Q: The target is 2-amino-4-hydroxy-6-hydroxymethyldihydropteridine pyrophosphokinase from Betaproteobacteria.

Target sequence: MRPLVPAWISIGANLGGAVSSVLHAIENLKSIADSSLIRASSLYQTQPIDAQGPAYINAAVLLHTHLIAPSLLQILLHQEIQAGRLRPYPNAPRVLDLDLIFFGDAHIQSHDLIVPHPRWSQRAFVMIPLQEIDCPFVDLSMLDSVAHQSIKKIPTQDPKTMSFL

Starting minibinder sequence: MTFEEFQELLAENIDSEEAKEKFKKEAANYMGESQAAPYFDENGKFKAEELYEDLEKEVKSSPKSLFELIFEKIKK

A model of the two together, with the target as the first chain:
């Protein structure tokens, strides 16, 4: 039997009810087989420095899983596709991004998956939500390098509201 | 590649400690070290059939992609 490993996942959305999209994504992550959602961060509003368009809503979660990394990635990809099927044209803006950032202490480099995520330490919208939920890979000194990136915590959504949607 | 062809390649890349370490490294590089560990016995031998059967149940993509990745780097 495979051991239980911590998987750290970054969530982002910037189209249509982005807050609702992120909250639904967190709820859907609870249903992943052989896994348990352990922590979820607050929601954050972020403004990408080099991007055009509306602000993003970002969050992070800790999942404990028996799955191998490519199995978890397939599930995340499926959930992104389900969320994006309302906009099925080439180069469509993504409704939901689900990124596997860390998978235990693994270093994975395959055609379809790189873990740790290659740009995790360049992005405040990844690091700050992860720090909130005590991700051990995010050191406070790293935040200086992204201090210029716009990010603010959104007042808490009531978890009971998520259960009614 | 068929599972039989994969088994033949594994037989050619035999019980040498060098081959065992290479299989272990490539499996860890694809799956994560902790998740790959159960597929190696106490002598370091790769349990290819057990992994294949588990992957058929878990992933919608072909297990062949994992084995092709491992074979490509080992065949050097």
């Amino acid at each position: 039997m495979r051991p239980l490993v911590p998987a750290w996942i970054s969530i982002g959305a910037n189209l249509g009810g982005a807050v609702s999209s992120v909250l639904h994504a967190i709820e859907n992550l609870k249903s992943i087989a052989d896994s348990s959602l352990i922590r979820a961060s607050s929601l954050y509003q972020t403004q990408p420095i080099d991007a055009q368009g509306p602000a993003y809503i970002n969050a992070a979660v800790l999942l404990h899983t028996h799955l191998i990394a490519p199995s978890l990635l397939q599930i995340l990809l499926h959930q992104e596709i389900q969320a994006g099927r309302l906009r099925p044209y080439p180069n469509a803006p993504r409704v939901l991004d689900l990124d596997l950032i860390f998978f235990g202490d693994a270093h994975i480099q395959s055609h379809d998956l790189i873990v740790p995520h290659p740009r995790w330490s360049q992005r405040a919208f990844v690091m700050i939500p992860l720090q909130e939920i005590d991700c051990p890979f995010v050191d406070l000194s790293m935040l200086d390098s992204v201090a210029h990136q716009s990010i603010k915590k959104i007042p808490t959504q009531d978890p009971k509201t998520m259960s009614f949607l | 590649m068929t599972f039989e062809e994969f088994q033949e390649l594994l037989a050619e890349n035999i019980d040498s400690e060098e081959a065992k370490e290479k299989f272990k490294k490539e499996a860890a590089n694809y799956m994560g070290e902790s998740q790959a560990a159960p597929y190696f016995d106490e002598n370091g031998k790769f349990k290819a059939e057990e992994l294949y059967e588990d992957l058929e149940k878990e992933v919608k993509s072909s297990p062949k992609s994992l084995f092709e990745l491992i074979f490509e780097k080992i065949k050097k």

A: Every structure and outcome here is predicted, and none comes from a measurement.

Q: What does N29L/Y30L/E58P do to the starting binder?

A: Binder N29 grazes target H107, I108 and Q109, while Y30 rests against target P70 and S110. Binder E58 forms a salt bridge with target R2 and a hydrogen bond to S71. The candidate comes out behind in the prediction, so the starting design remains the current lead. No reliable pose emerges. Proline removes the charge and may distort helix 3, though any of the three substitutions could contribute.

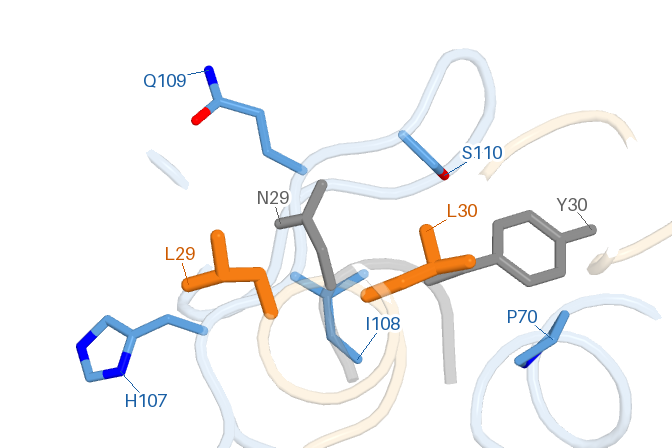
Binder Y30L/N29L is overlaid on the earlier pose near target P70 and H107 to S110, with old side chains gray, new ones orange and target residues blue. These views use one predicted model apiece and draw its polar contacts as dashes; the text follows the consensus of the predictions, so the two can differ.

Q: How about V59L/K60G/L69E?

A: Binder V59 sits against target S71, K60 has no lasting contact, and L69 brushes target S110. This candidate comes out ahead and becomes the current lead. Leucine keeps the S71 contact, while the new glutamate in helix 4 meets target H111 and hydrogen-bonds to its backbone. A carboxylate can accept a bond that leucine cannot, a plausible benefit, although it is not isolated here.

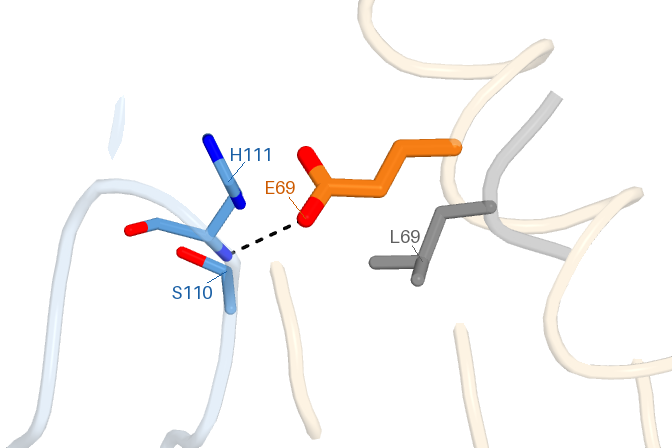
Binder L69E is shown beside target S110 and H111.

Q: With those carried forward, what about M31R/Q35H/E58A?

A: Binder M31 lies against target I68 and shares a backbone hydrogen bond with A69. Binder Q35 nestles among target R2, V5, L67, I68 and F103, bonding to the backbones of P3, H66 and L67. Binder E58 engages target R2, L67 and S71. The prediction puts the candidate far behind, without a dependable pose. Placing a charge at a hydrophobic contact while deleting a salt bridge probably hurts, and histidine may not reproduce glutamine's bonds.

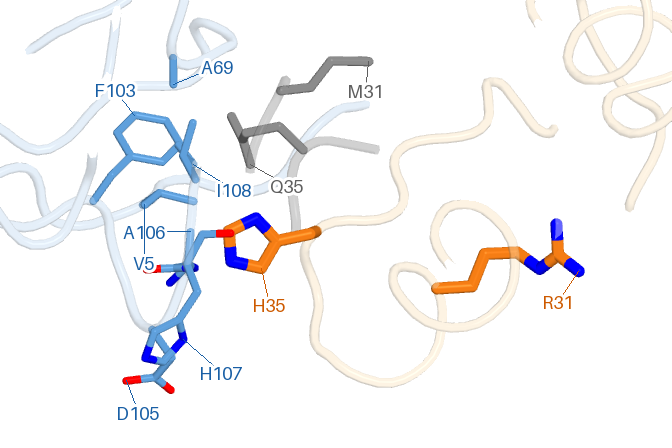
Binder Q35H/M31R is overlaid on the earlier pose near target V5, A69, F103 and D105 to I108.

Q: And N29S/E58Q?

A: Binder N29 only skims target H107 to Q109, whereas E58 pairs with target R2. This one also falls far behind, and its placement is uncertain. Glutamine has nearly glutamate's shape but no charge, which suggests that the salt bridge matters, though N29S may share the cost.

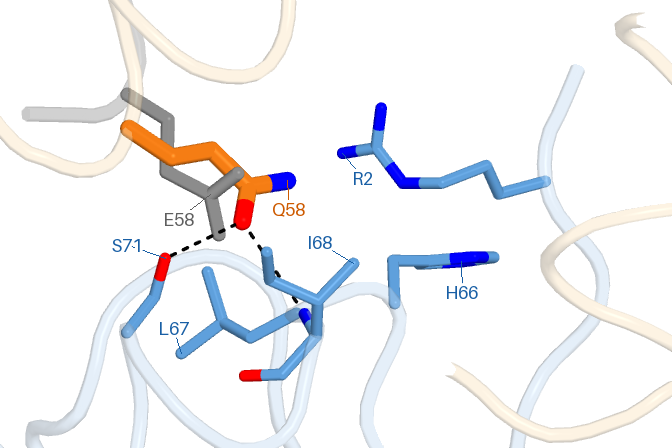
Binder E58Q appears with target R2, H66, L67, I68 and S71.

Q: What happens with E33M/A36P?

A: Both lie in the binder loop after helix 2, where E33 grazes target A106 and A36 makes no stable contact. The candidate comes out far ahead and takes over as the current lead. Binder M33 settles against target P3, a nonpolar ring suited to methionine. Binder N29 now meets target A106 and bonds to the H107 backbone, and the backbone bond with target A69 passes from binder M31 to Y30. Binder Y30 loses target S110, and binder Q35 loses target R2. The new proline has no steady target contact but may stiffen the loop, so either substitution could be responsible.

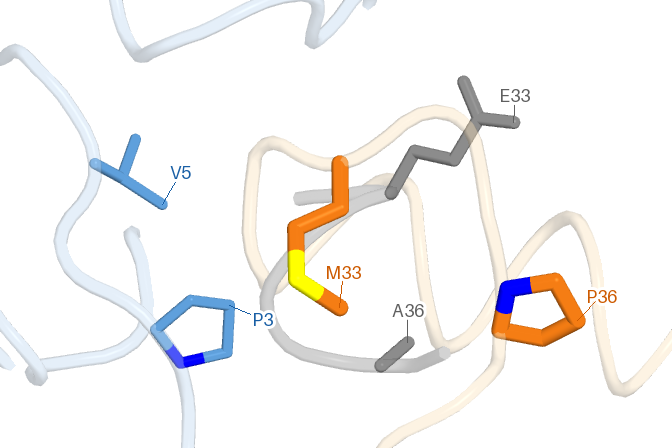
Binder E33M/A36P is shown with target P3 and V5.

Q: On that background, how does N29Q/L55V/L59M fare?

A: Binder N29 contacts target A106 and H107, and in helix 3, L55 and L59 rest on target I68 and S71 respectively. It lands behind in the prediction. Glutamine keeps the H107 bond but loses A106, valine still reaches I68, and methionine trades S71 packing for a bond from its backbone to target Q74. Binder E69 switches its bond from target S110 to H111, and binder G32 loses a backbone bond with target D105. A poorer fit along the binder loop may be the cost.

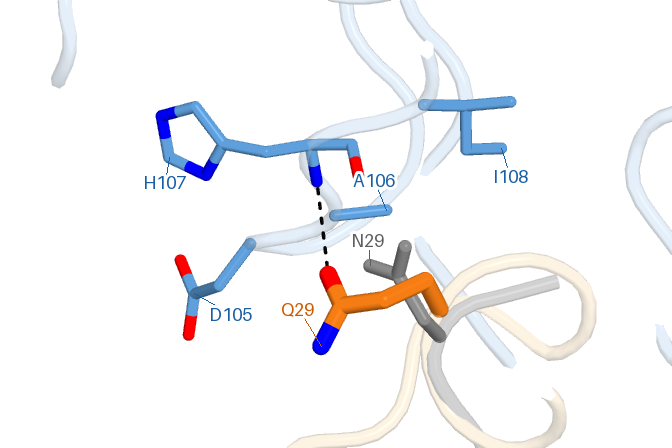
Binder N29Q is drawn beside target D105 through I108.

Q: What about M33N/Y39I?

A: Binder M33 covers target P3, while Y39, also in a loop, lies against target M1 and R2 and hydrogen-bonds to R2. The candidate ends up far behind. Asparagine hardly reaches P3, isoleucine has no lasting contact, and binder G32 loses its bond to target D105. Binder D54 gains a salt bridge with target R2, apparently too little to replace the lost packing and bonds.

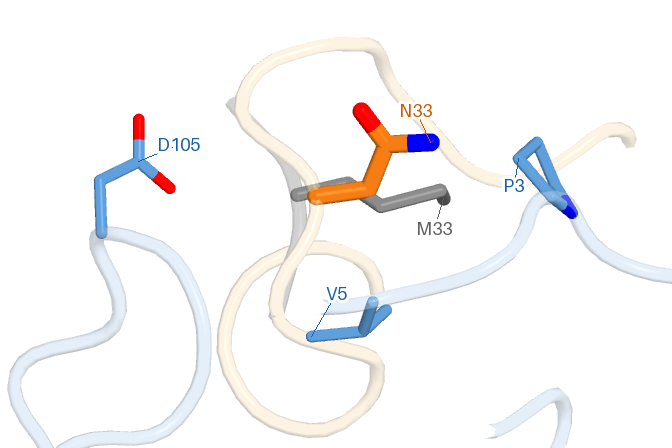
Binder M33N appears near target P3, V5 and D105.

Q: How does D54G/E58D/L59N compare?

A: All three are in binder helix 3. D54 brushes target M1 and R2, L59 meets target S71, and E58 bonds to target R2, S71 and the I68 backbone. The result is far behind the current lead, with no trustworthy pose. Aspartate keeps the charge but is shorter, so reach may matter too. Glycine could also weaken the helix, and asparagine gives up nonpolar surface.

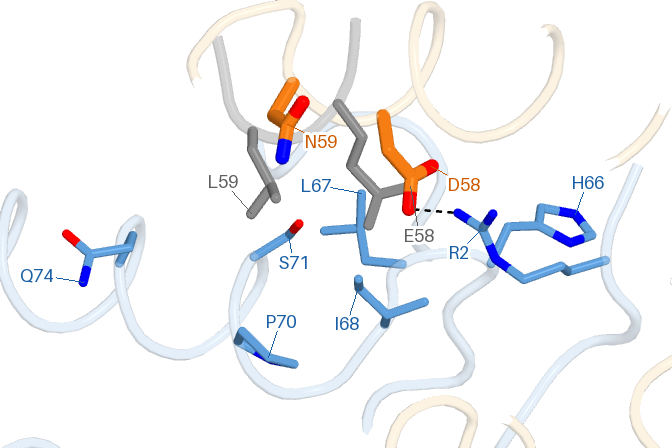
Binder E58D/L59N is shown with target R2, I68, P70, S71 and Q74.

Q: And M31S/L66I?

A: Binder M31 presses against target R2 and I68, while L66 in helix 4 lightly touches target I68 and P70. The pair comes out far behind and cannot be placed with confidence. Small, polar serine probably leaves methionine's space unfilled, though isoleucine could also disturb the binder's own packing.

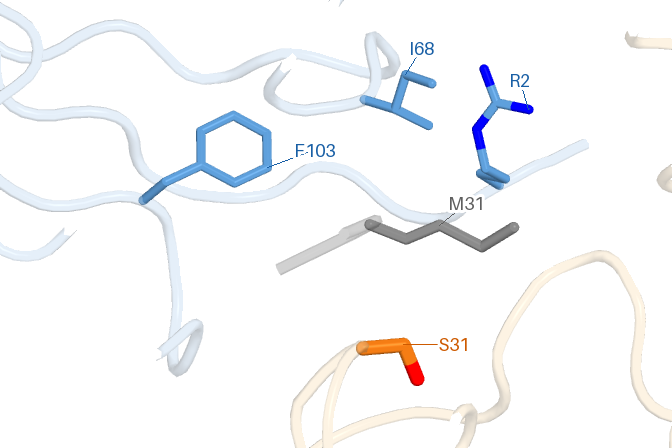
Binder M31S is overlaid on the earlier pose beside target R2, I68 and F103.

Q: What does L55N/E58M do?

A: Binder L55 rests on target I68, near the bonds that binder E58 makes to target R2 and S71. The prediction leaves this candidate far behind, its pose unresolved. A likely reason is reversed chemistry: a polar group replaces a hydrophobic contact, and a hydrophobic group replaces a charged one.

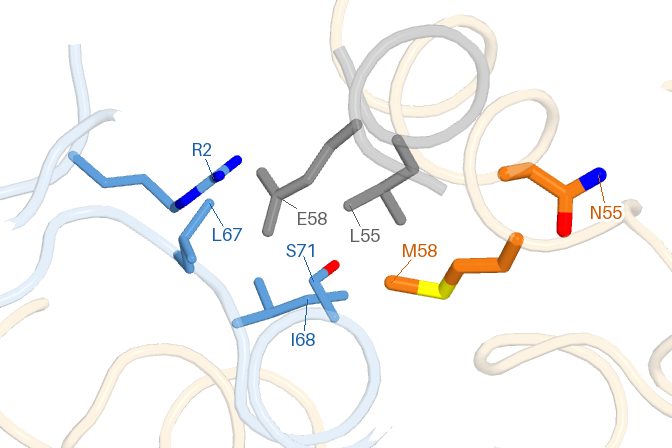
Binder E58M/L55N is overlaid on the earlier pose near target R2, L67, I68 and S71.

Q: What about G32L/Y39E/L55I?

A: Binder G32 bonds backbone to backbone with target D105, Y39 contacts target M1 and R2, and L55 meets target I68. This comes out far behind, with no convincing pose. Leucine may crowd the close approach that glycine allows, and an acid near target R2 need not replace an aromatic ring's packing.

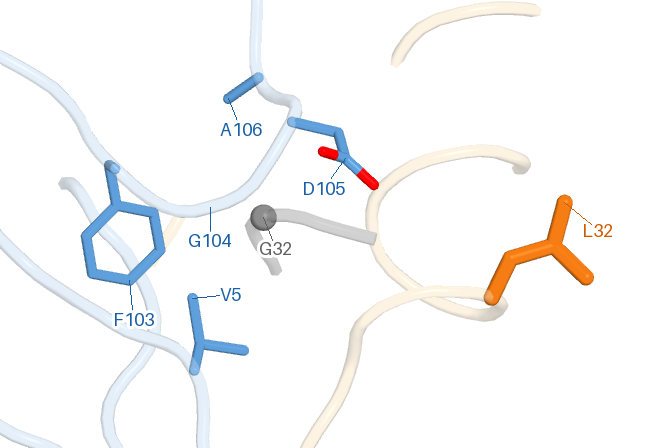
Binder G32L is overlaid on the earlier pose by target V5 and F103 through A106.

Q: How about S34N/E50Y/E58G?

A: Binder S34 grazes target D105, E50 in helix 3 lies against target M1, and E58 engages target R2, L67, I68 and S71. Far behind is again the prediction, and no firm pose appears. Glycine removes every side-chain interaction at position 58 and may loosen the helix, but the other substitutions cannot be cleared.

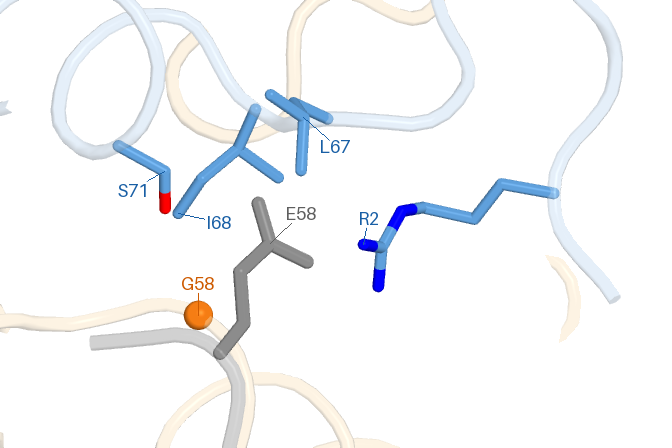
Binder E58G is overlaid on the earlier pose with target R2, L67, I68 and S71.

Q: What comes of P36A/L59V/E68D?

A: Of these binder residues, only L59 has a steady partner, target S71. The candidate drops far behind. Valine merely skims target I68 and S71, and the other two still lack stable contacts. That small change hardly explains so large a loss. Two earlier substitutions are reversed together, so loop stiffness and leucine's reach may both count.

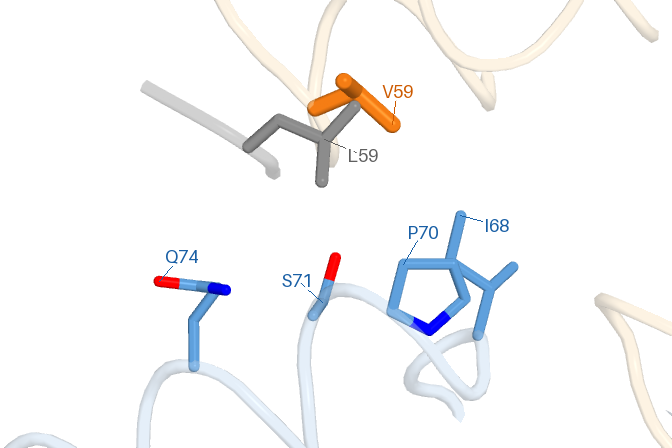
Binder L59V is shown near target I68, P70, S71 and Q74.

Q: And N29A/E58R?

A: Binder N29 bonds to the target H107 backbone, and binder E58 pairs with target R2. This candidate comes out far behind, without a credible pose. Alanine cannot make asparagine's side-chain bond, and arginine would be expected to repel R2.

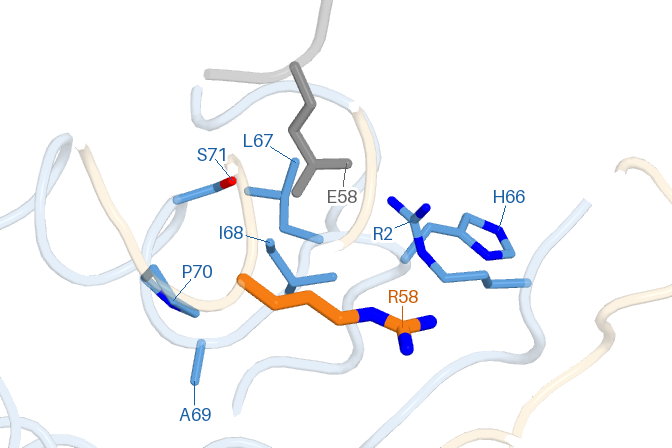
Binder E58R is overlaid on the earlier pose near target R2 and H66 through S71.

Q: How does K20Y/A27I/K73E fare?

A: Binder K20 and A27 in helix 2 have no lasting target contacts, while K73 in helix 4 bonds to the target Q109 backbone. The prediction puts the candidate ahead, making it the current lead. None of the new residues steadily touches the target. Elsewhere, binder L59 gains target P70, and binder E69 exchanges its bond to target S110 for packing and a backbone bond at H111. Direct contacts do not explain the gain, which may reflect how the binder's helices settle together.

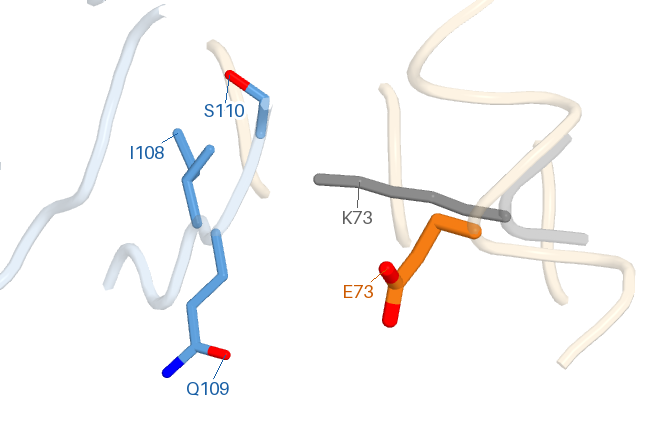
Binder K73E appears beside target I108, Q109 and S110.

Q: From there, what does G32S/L66V do?

A: Binder G32 makes its backbone bond with target D105, and binder L66 brushes target I68 and P70. The candidate falls far behind, with its placement in doubt. Even serine may be too large here, or the loop may need backbone angles that favor glycine, although L66V could contribute.

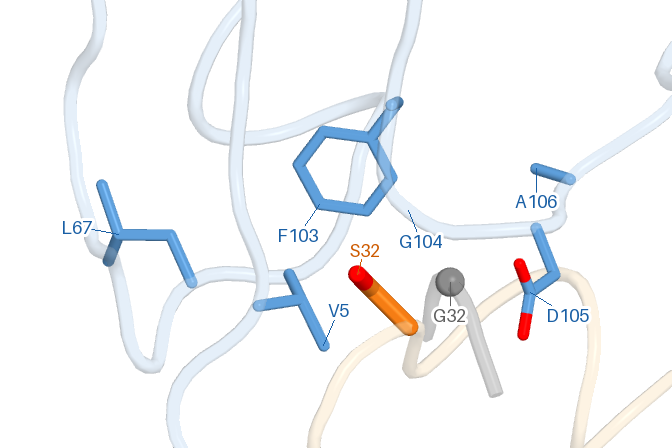
Binder G32S is overlaid on the earlier pose near target V5, L67 and F103 through A106.

Q: What about N29Q/G32Y/M33F?

A: These binder residues contact target A106 and H107, D105, and P3, respectively. It comes out far behind, and no reliable pose is found. Two aromatic rings may overcrowd the loop, consistent with a need for glycine at position 32.

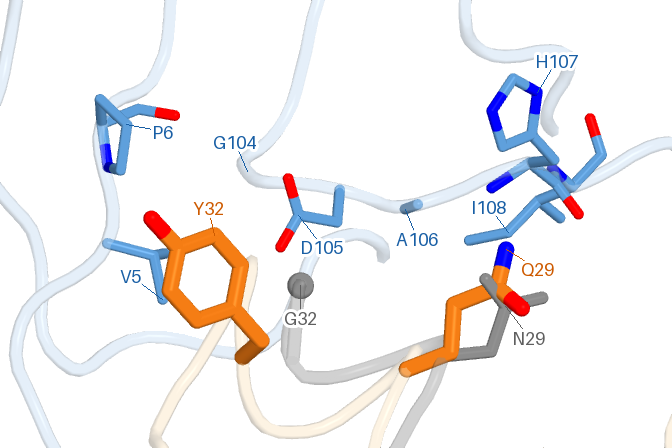
Binder G32Y/N29Q is overlaid on the earlier pose beside target V5, P6 and G104 through I108.

Q: And I27M/S34D/E69A?

A: Binder I27 has no steady partner, S34 touches and hydrogen-bonds to target D105, and E69 engages target S110 and H111. The candidate comes out behind. Aspartate puts a negative charge close to D105, alanine only grazes S110, and methionine makes no stable contact. Binder Y30 gains target L113, but binder G32 loses its D105 bond. Repulsion and the missing H111 bond are both plausible causes.

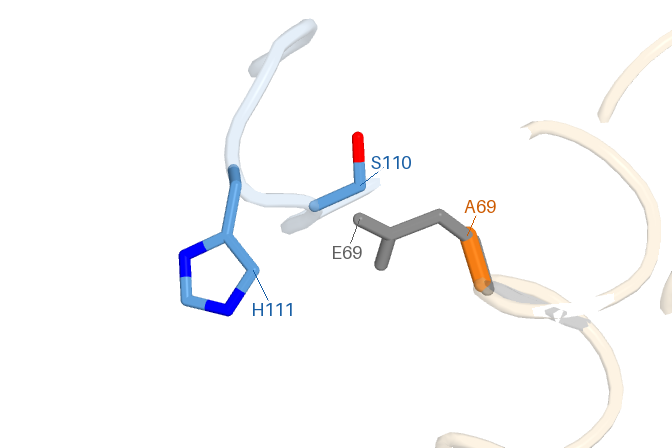
Binder E69A is shown with target S110 and H111.

Q: Which design is best overall?

A: The one carrying K20Y/A27I/E33M/A36P/V59L/K60G/L69E/K73E. It comes out far ahead of the start in the prediction, with a confidently modelled interface.

Final sequence: MTFEEFQELLAENIDSEEAYEKFKKEIANYMGMSQPAPYFDENGKFKAEELYEDLEKELGSSPKSLFEEIFEEIKK

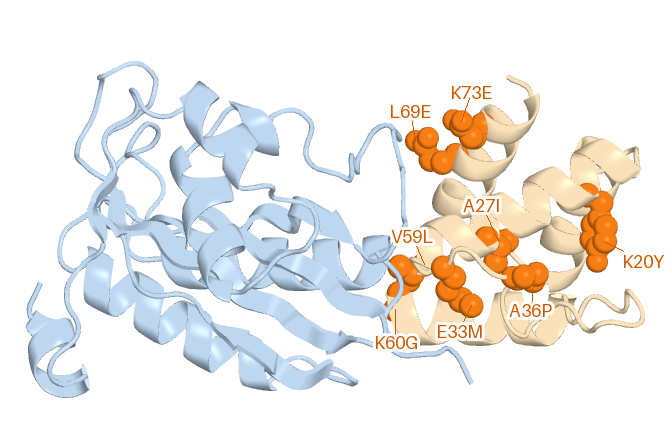
The whole final complex shows the target in pale blue, the binder in pale orange, and side chains that differ from the start as orange spheres.

Q: What does this target want from a binder?

A: The predictions favor glutamate at binder position 58, with the charge and reach to join target R2, S71 and the I68 backbone. Nearby, they favor hydrophobic packing: binder M31 and L55 on target I68, binder Y30 and L59 on target P70, and binder M33 on target P3. Binder Y39 adds a ring and a hydrogen bond at target R2.

Along the target loop from D105 to H111, they favor binder G32 and a small, neutral S34 beside target D105, with binder N29 and E69 bonding to the backbones of target H107 and H111. Binder P36 may support the fit indirectly.

They disfavor replacing binder E58, adding a side chain at 32, putting polar residues at the hydrophobic contacts, and placing an acid beside target D105. Because the substitutions always come in groups, each preference for a single position remains an inference.